Biochemist: The target is a membrane protein from Micromonosporaceae: MILLTFAIVQAGLFYFAQSIALGAATQGVSAGRGYQADAAAGQRRASNFLNSVGVGLDDPQVTVIRTATEIRVTVTGHAVSVLPGLTWTVTKTAHGPIERPTTP

The starting minibinder is: NDEEFEAEVEEDVEEYDEVEEELDEELAAAMASGGPNAEDIIMIIMAIKKLIKLYKKLAKAPISNSMKKPNLAILKAGIKLFKKELKKLN

Modelled complex:
Amino acid sequence: MILLTFAIVQAGLFYFAQSIALGAATQGVSAGRGYQADAAAGQRRASNFLNSVGVGLDDPQVTVIRTATEIRVTVTGHAVSVLPGLTWTVTKTAHGPIERPTTP
Amino acid sequence: NDEEFEAEVEEDVEEYDEVEEELDEELAAAMASGGPNAEDIIMIIMAIKKLIKLYKKLAKAPISNSMKKPNLAILKAGIKLFKKELKKLN
């Protein structure tokens, strides 16, 4: 059952990559949703998270869209493969509302 | 609790250092003997070594234990599954 074992482990590595991508996207939303924050703050936080983990998601790309009411952070990359020659693309998106200003 | 989790991870890393040494010996034997299962044994050993490398890197990552726990468990389970398959071939 060697092929089945490789498939099961590969599914686990796909989940691992999804977990890292979602974690990075969530970090980007947290940083980028601030009232005086911007998309670049979200980009920086998500990228720093991915760089500091350094494992599980290969060739990560971060995309941030911030509007007047919400921010969306998308993280894309590749899962680690135990199957030679195969590439497993992961995409996860997180979103949140833009914080309201505190009235002095 | 975090202290028990971190201690378990350190124990696993120490075990995996020993496993890597054993696997290197098995790899050399499989390559030298060229038996009927040699290609499968080599493939499984290389997969285990990759999973151990990932385990060690994630264990050191500067992220919360709540983010580490499920993913270290997945890697540990994968290592176990491959070790079980390796035993069947030997």

Every structure and binding outcome we discuss is computed, not measured. What does Leu54Pro + Leu75Phe + Phe82Leu do to the binder?

Structural biologist: It is predicted to bind much worse. Pro54 keeps the target's Val55 but loses Val80, and proline may distort the binder's second helix. Phe75 gains a firmer contact with target Phe16, while Leu82 retains target Thr5, Phe6 and Val9.

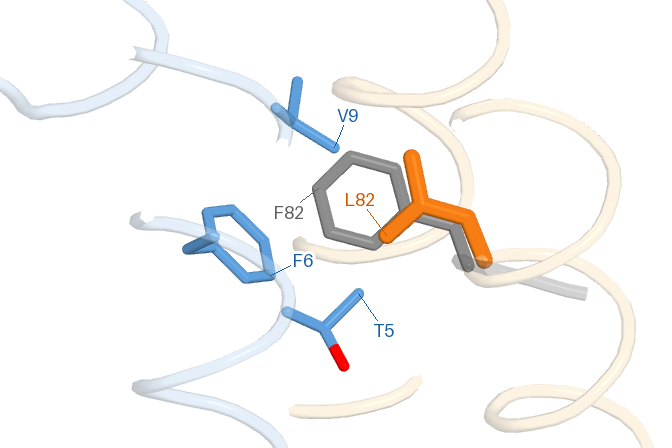
Phe82Leu, with the old side chain gray, the new one orange, and target Thr5, Phe6 and Val9 blue. In every panel, a dashed line is a polar contact in that particular model; the discussion ignores those that don't recur across predictions.

Biochemist: Back on the starting design, what about Ile63Trp + Phe82Ile?

Structural biologist: Computed binding goes down sharply. Trp63, in a loop, adds target Ile20, but Ile82, in the third helix, loses target Thr5. The binder's Asp40 and Leu89 also release target Ile2.

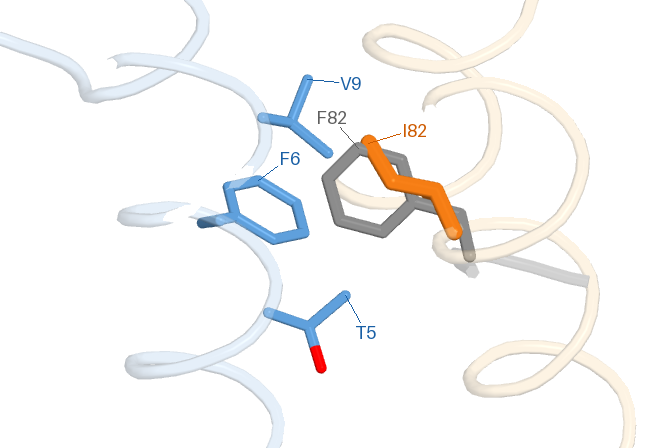
Phe82Ile beside target Thr5, Phe6 and Val9.

Biochemist: And Asn71Phe + Phe82Thr?

Structural biologist: The predicted effect is strongly negative. Phe71 extends from target Phe16 to Tyr15 and Ser19, but Thr82 loses target Val9 and only grazes Thr5 and Phe6. Threonine may be too small and polar for that largely hydrophobic patch.

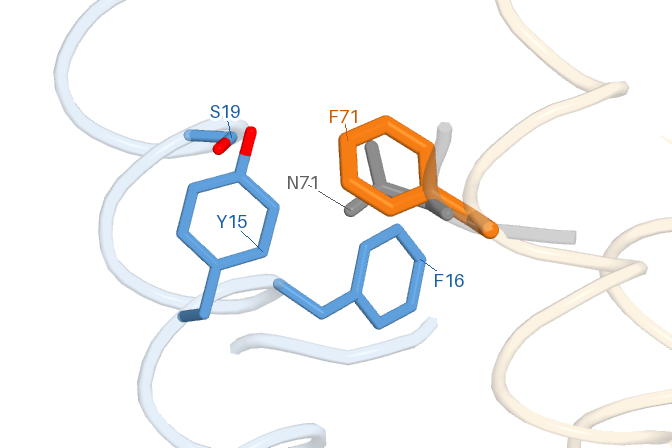
Asn71Phe beside target Tyr15, Phe16 and Ser19.

Biochemist: How does Asn71Tyr + Leu81Phe + Phe82Leu fare?

Structural biologist: It underperforms badly in silico. Tyr71 hydrogen-bonds to target Ser19 and Phe81 meets target Thr5, but Leu82 loses target Val9. The binder's Glu85 also loses its hydrogen bond to Thr5, perhaps through crowding by the new ring at 81.

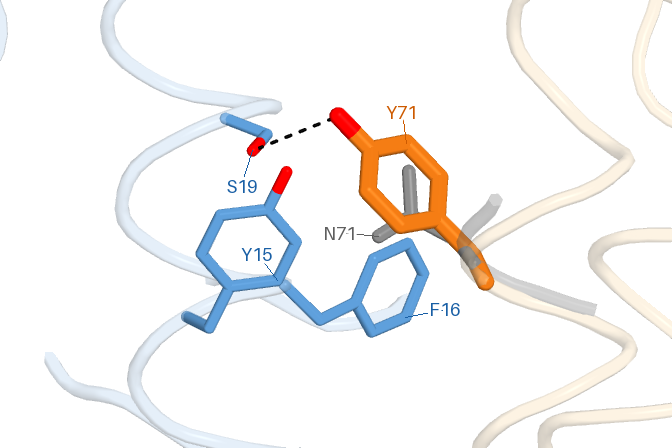
Asn71Tyr with target Tyr15, Phe16 and Ser19.

Biochemist: What happens with Lys50Ile + Leu54Arg + Leu89Tyr?

Structural biologist: This mutant is predicted to impair binding severely. Arg54 forms a salt bridge with target Asp58, but Ile50 cannot make lysine's hydrogen bond to the target's Ser81 backbone, and Tyr89 scarcely reaches target Ile2. A new salt bridge need not mean a better interface.

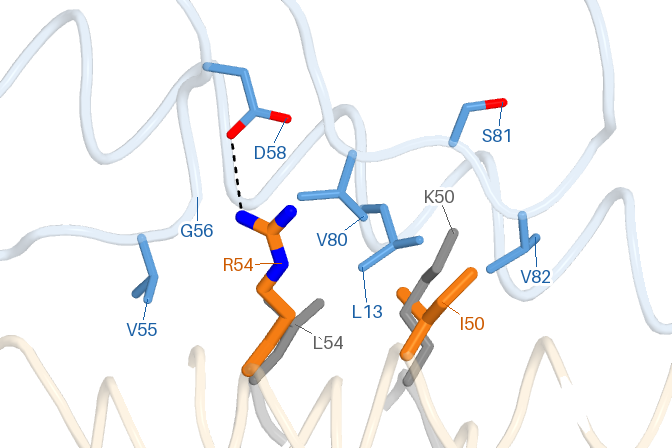
Leu54Arg and Lys50Ile near target Val55, Asp58, Val80 and Ser81.

Biochemist: And Leu54Gln + Gly78Ser?

Structural biologist: Computed binding goes up, making this the best design so far. Gln54 keeps target Val55 and Val80, adds Phe16 and hydrogen-bonds to the Gly56 backbone. Glutamine plausibly suits a spot where hydrophobic side chains border exposed backbone. Ser78 rests against target Val9, which glycine hardly reaches, so either mutation could contribute.

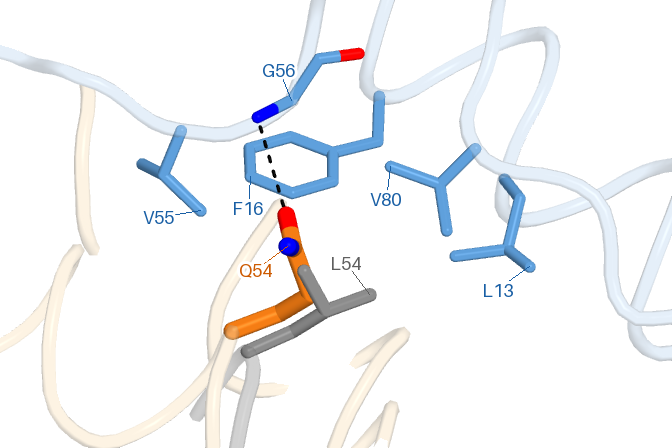
Leu54Gln among target Phe16, Val55, Gly56 and Val80.

Biochemist: With those carried forward, what does Lys57Leu + Ser78Trp do?

Structural biologist: It is predicted to bind far worse. Leu57 keeps target Val55, and Trp78 spreads from target Val9 to Gly12 and Leu13. However, the binder's Ile63, Ile74 and Leu75 lose target Phe49, Gly12 and Phe16, respectively, suggesting that tryptophan wedges the surfaces apart.

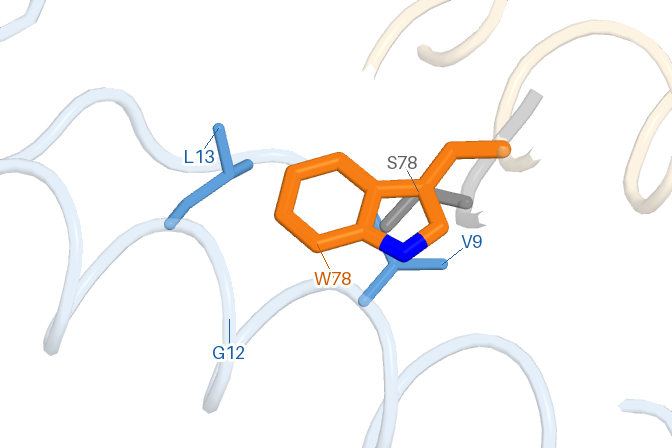
Ser78Trp against target Val9, Gly12 and Leu13.

Biochemist: What about Ile44Thr + Met67Phe + Phe82Leu?

Structural biologist: The predicted effect is positive, and all three mutations are kept. Where methionine contacts only target Phe49, Phe67 also covers Ser19 and Ile20, its ring spanning two helical segments. That may outweigh Thr44 drawing back from target Ile2 and Phe6, and Leu82 losing target Thr5. No mutation is isolated, but Phe82Leu, present in earlier poor mutants, is evidently tolerated here.

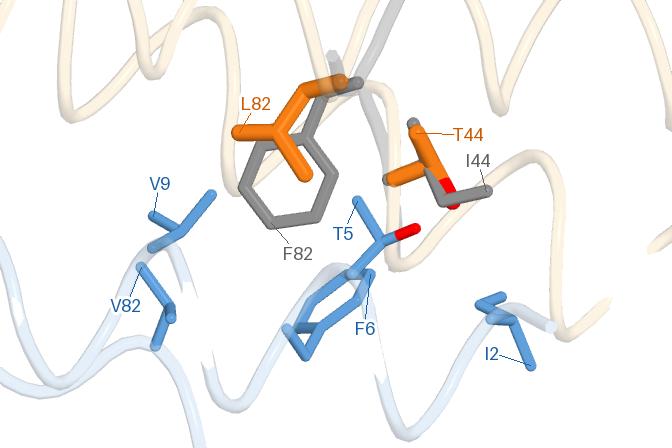
Phe82Leu and Ile44Thr near target Ile2, Thr5, Phe6 and Val9.

Biochemist: How does Lys57Gln + Phe67Arg + Leu81Pro compare?

Structural biologist: It underperforms the best design so far in silico. Gln57 retains target Val55, but Arg67 gives up target Ser19 and Ile20. Charge probably suits that patch poorly, and Pro81, though touching target Thr5, may disturb the third helix.

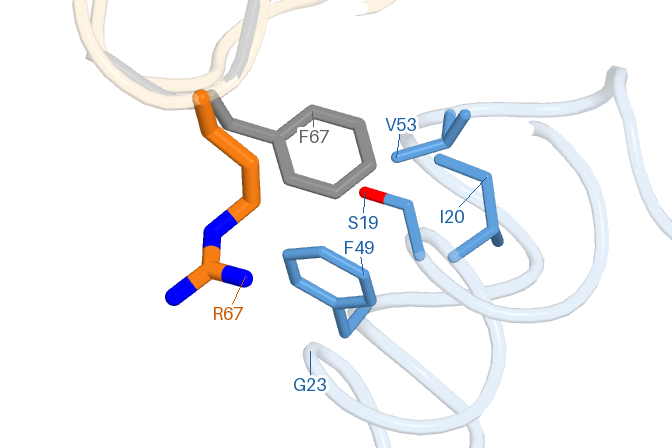
Phe67Arg near target Ser19, Ile20 and Phe49.

Biochemist: And Thr44Trp + Asn71His?

Structural biologist: Computed binding goes down steeply. His71 preserves asparagine's contact with target Phe16 and its hydrogen bond to Ser19. Trp44 covers target Ile2, Thr5 and Phe6, but seemingly displaces its neighbours: binder Asp40 and Glu85 lose Ile2, and Glu85 no longer hydrogen-bonds to Thr5.

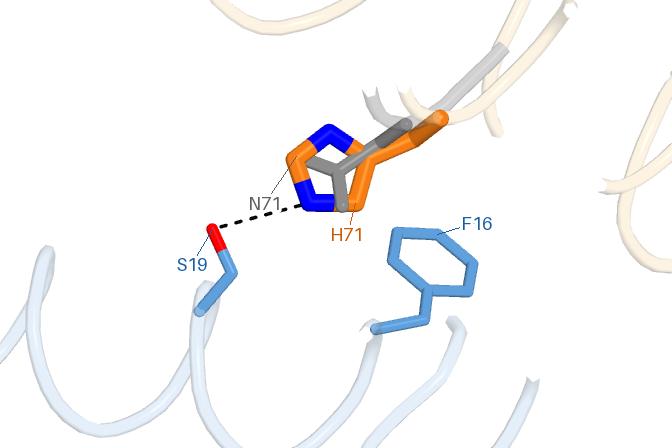
Asn71His beside target Phe16 and Ser19.

Biochemist: What comes of Lys50Ser + Leu51Val?

Structural biologist: The pair is predicted to improve binding, and both are carried forward. Val51 keeps target Leu13, while Ser50 and Gln54 lose their hydrogen bonds to the target backbone. In exchange, binder Thr44, Gln54 and Lys57 gain target Phe6, Val80 and Gly54, respectively. Smaller side chains may let the second helix settle more snugly.

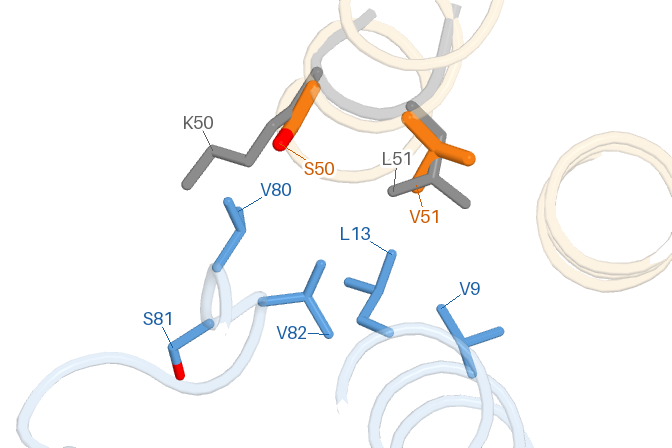
Leu51Val and Lys50Ser near target Leu13, Val80 and Ser81.

Biochemist: From there, what about Met43Arg + Ile74Ala + Leu81Ser?

Structural biologist: The predicted effect is negative. Arg43 largely withdraws from target Phe6 and Pro84, Ala74 loses target Gly12 and Tyr15, and Ser81 leaves target Ile8. Each mutation removes hydrophobic contact, a likely shared cause.

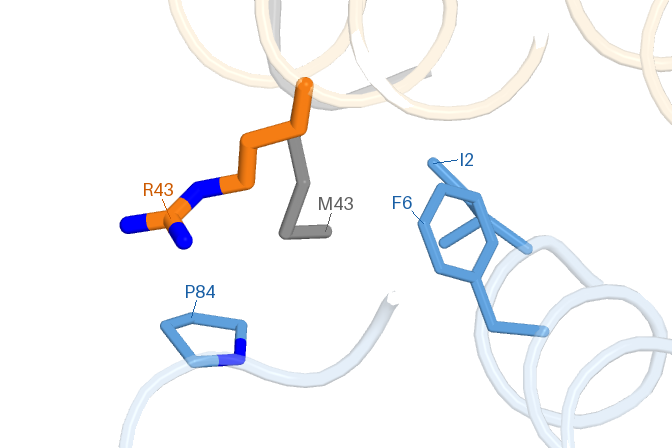
Met43Arg near target Ile2, Phe6 and Pro84.

Biochemist: And Ile63Val + Lys83Arg + Glu85Thr?

Structural biologist: Computed binding is essentially unchanged, so the mutant is not adopted. Val63 loses target Val53 but holds Phe49 and Ser52, and neither residue at 83 steadily touches the target. Thr85 loses the hydrogen bond to target Ile2's backbone but keeps the one to Thr5, which may suffice.

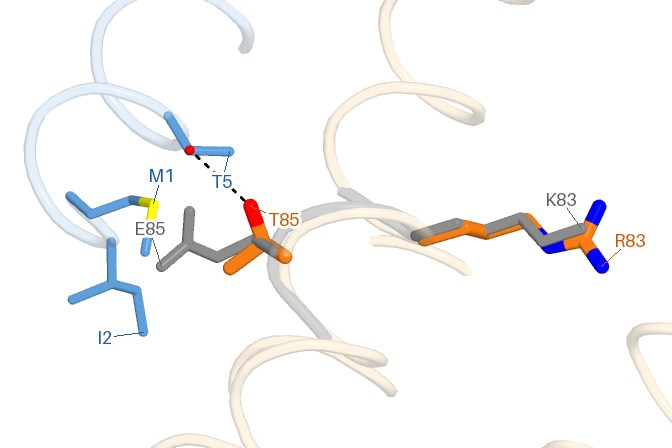
Glu85Thr and Lys83Arg with target Met1, Ile2 and Thr5.

Biochemist: What does Gln54Arg + Phe67Tyr + Leu81Thr do?

Structural biologist: It is predicted to bind much worse. Arg54 and Tyr67 keep their predecessors' partners, and Tyr67 adds a hydrogen bond to target Ile20's backbone. Thr81 trades target Ile8 for Val9. Binder Ile63 loses target Phe49 and binder Glu85 its bond to target Ile2, but the contacts do not clearly explain so large a drop.

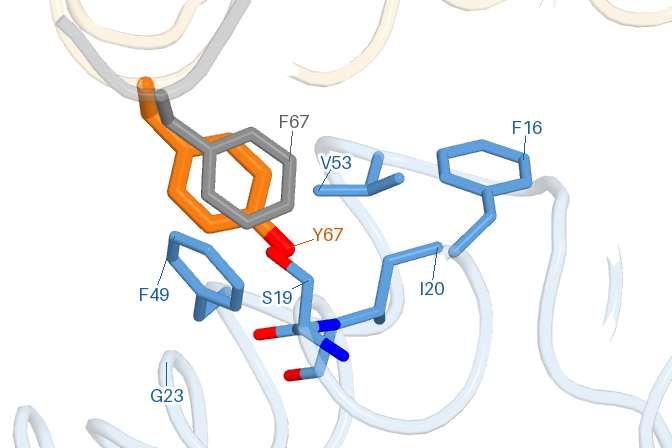
Phe67Tyr among target Ser19, Ile20 and Phe49.

Biochemist: How about Ala61Glu + Ile63Lys?

Structural biologist: In silico, it underperforms by a wide margin. Glu61 gains a hydrogen bond to target Ser52 and contact with Val53, but Lys63 loses both those partners, keeping only target Phe49. This mostly hydrophobic patch probably disfavors a charged replacement for isoleucine.

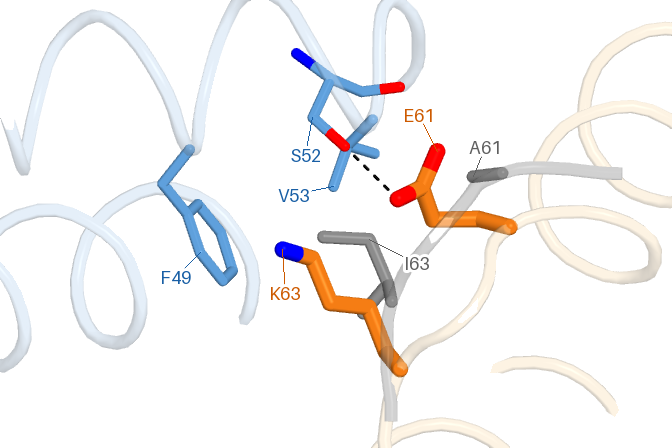
Ile63Lys and Ala61Glu near target Phe49, Ser52 and Val53.

Biochemist: And Ile63Val + Ser78Gly?

Structural biologist: The predicted effect is roughly neutral, so the best design so far stands. Val63 keeps target Phe49 but loses Ser52 and Val53, and Gly78 only brushes target Val9. Serine thus looks dispensable here, hinting that Leu54Gln matters more in their earlier pairing.

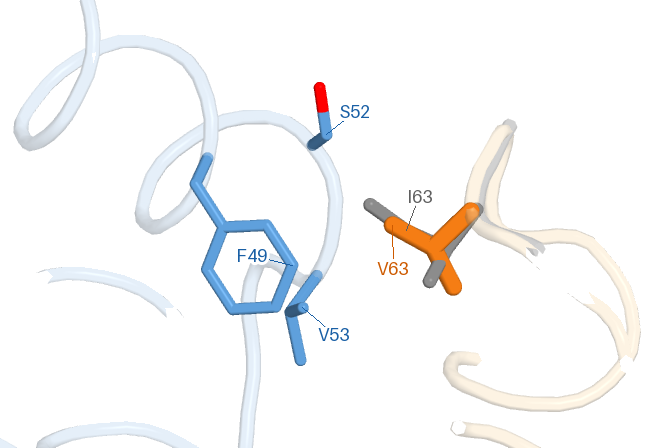
Ile63Val beside target Phe49, Ser52 and Val53.

Biochemist: Which design is best overall?

Structural biologist: The one carrying Ile44Thr + Lys50Ser + Leu51Val + Leu54Gln + Met67Phe + Gly78Ser + Phe82Leu. It is predicted to bind far better than the start, with a confidently modelled interface. Its sequence is: NDEEFEAEVEEDVEEYDEVEEELDEELAAAMASGGPNAEDIIMTIMAIKSVIKQYKKLAKAPISNSFKKPNLAILKASIKLLKKELKKLN

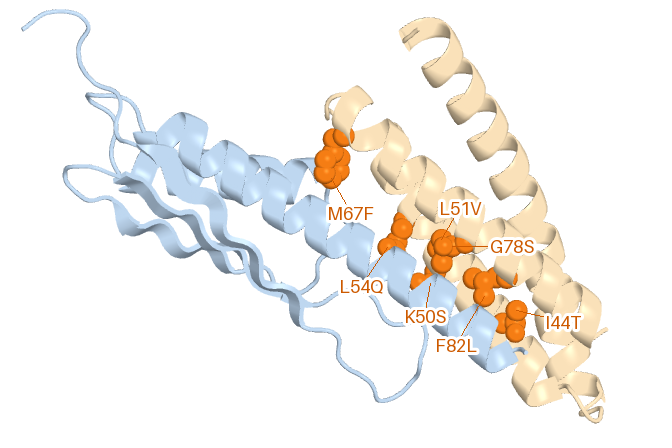
The final complex, with the target pale blue, the binder pale orange, and side chains that differ from the start as orange spheres.

Biochemist: So what does this target want from a binder?

Structural biologist: The predictions favor hydrophobic coverage of the target's first helix, with a few polar partners. Binder Met43, Ala47 and Leu82 cover target Phe6, binder Val51 meets target Leu13, and binder Leu58 and Leu75 meet target Phe16. The binder's Ile74 and Leu81 extend that surface, while its Asn71 and Glu85 hydrogen-bond to target Ser19 and Thr5.

They also favor phenylalanine at binder position 67, bridging target Ile20 and Phe49, with isoleucine or valine at 63, glutamine at 54, and compact side chains at 44, 50, 51 and 78. They disfavor mutants with proline in the helices, tryptophan at 44, 63 or 78, aromatic rings at 71, or positive charge at 43, 54, 63 or 67. Because the mutations come in groups, these preferences are inferences, but a local gain in contact often accompanies worse computed binding when other positions lose their hold.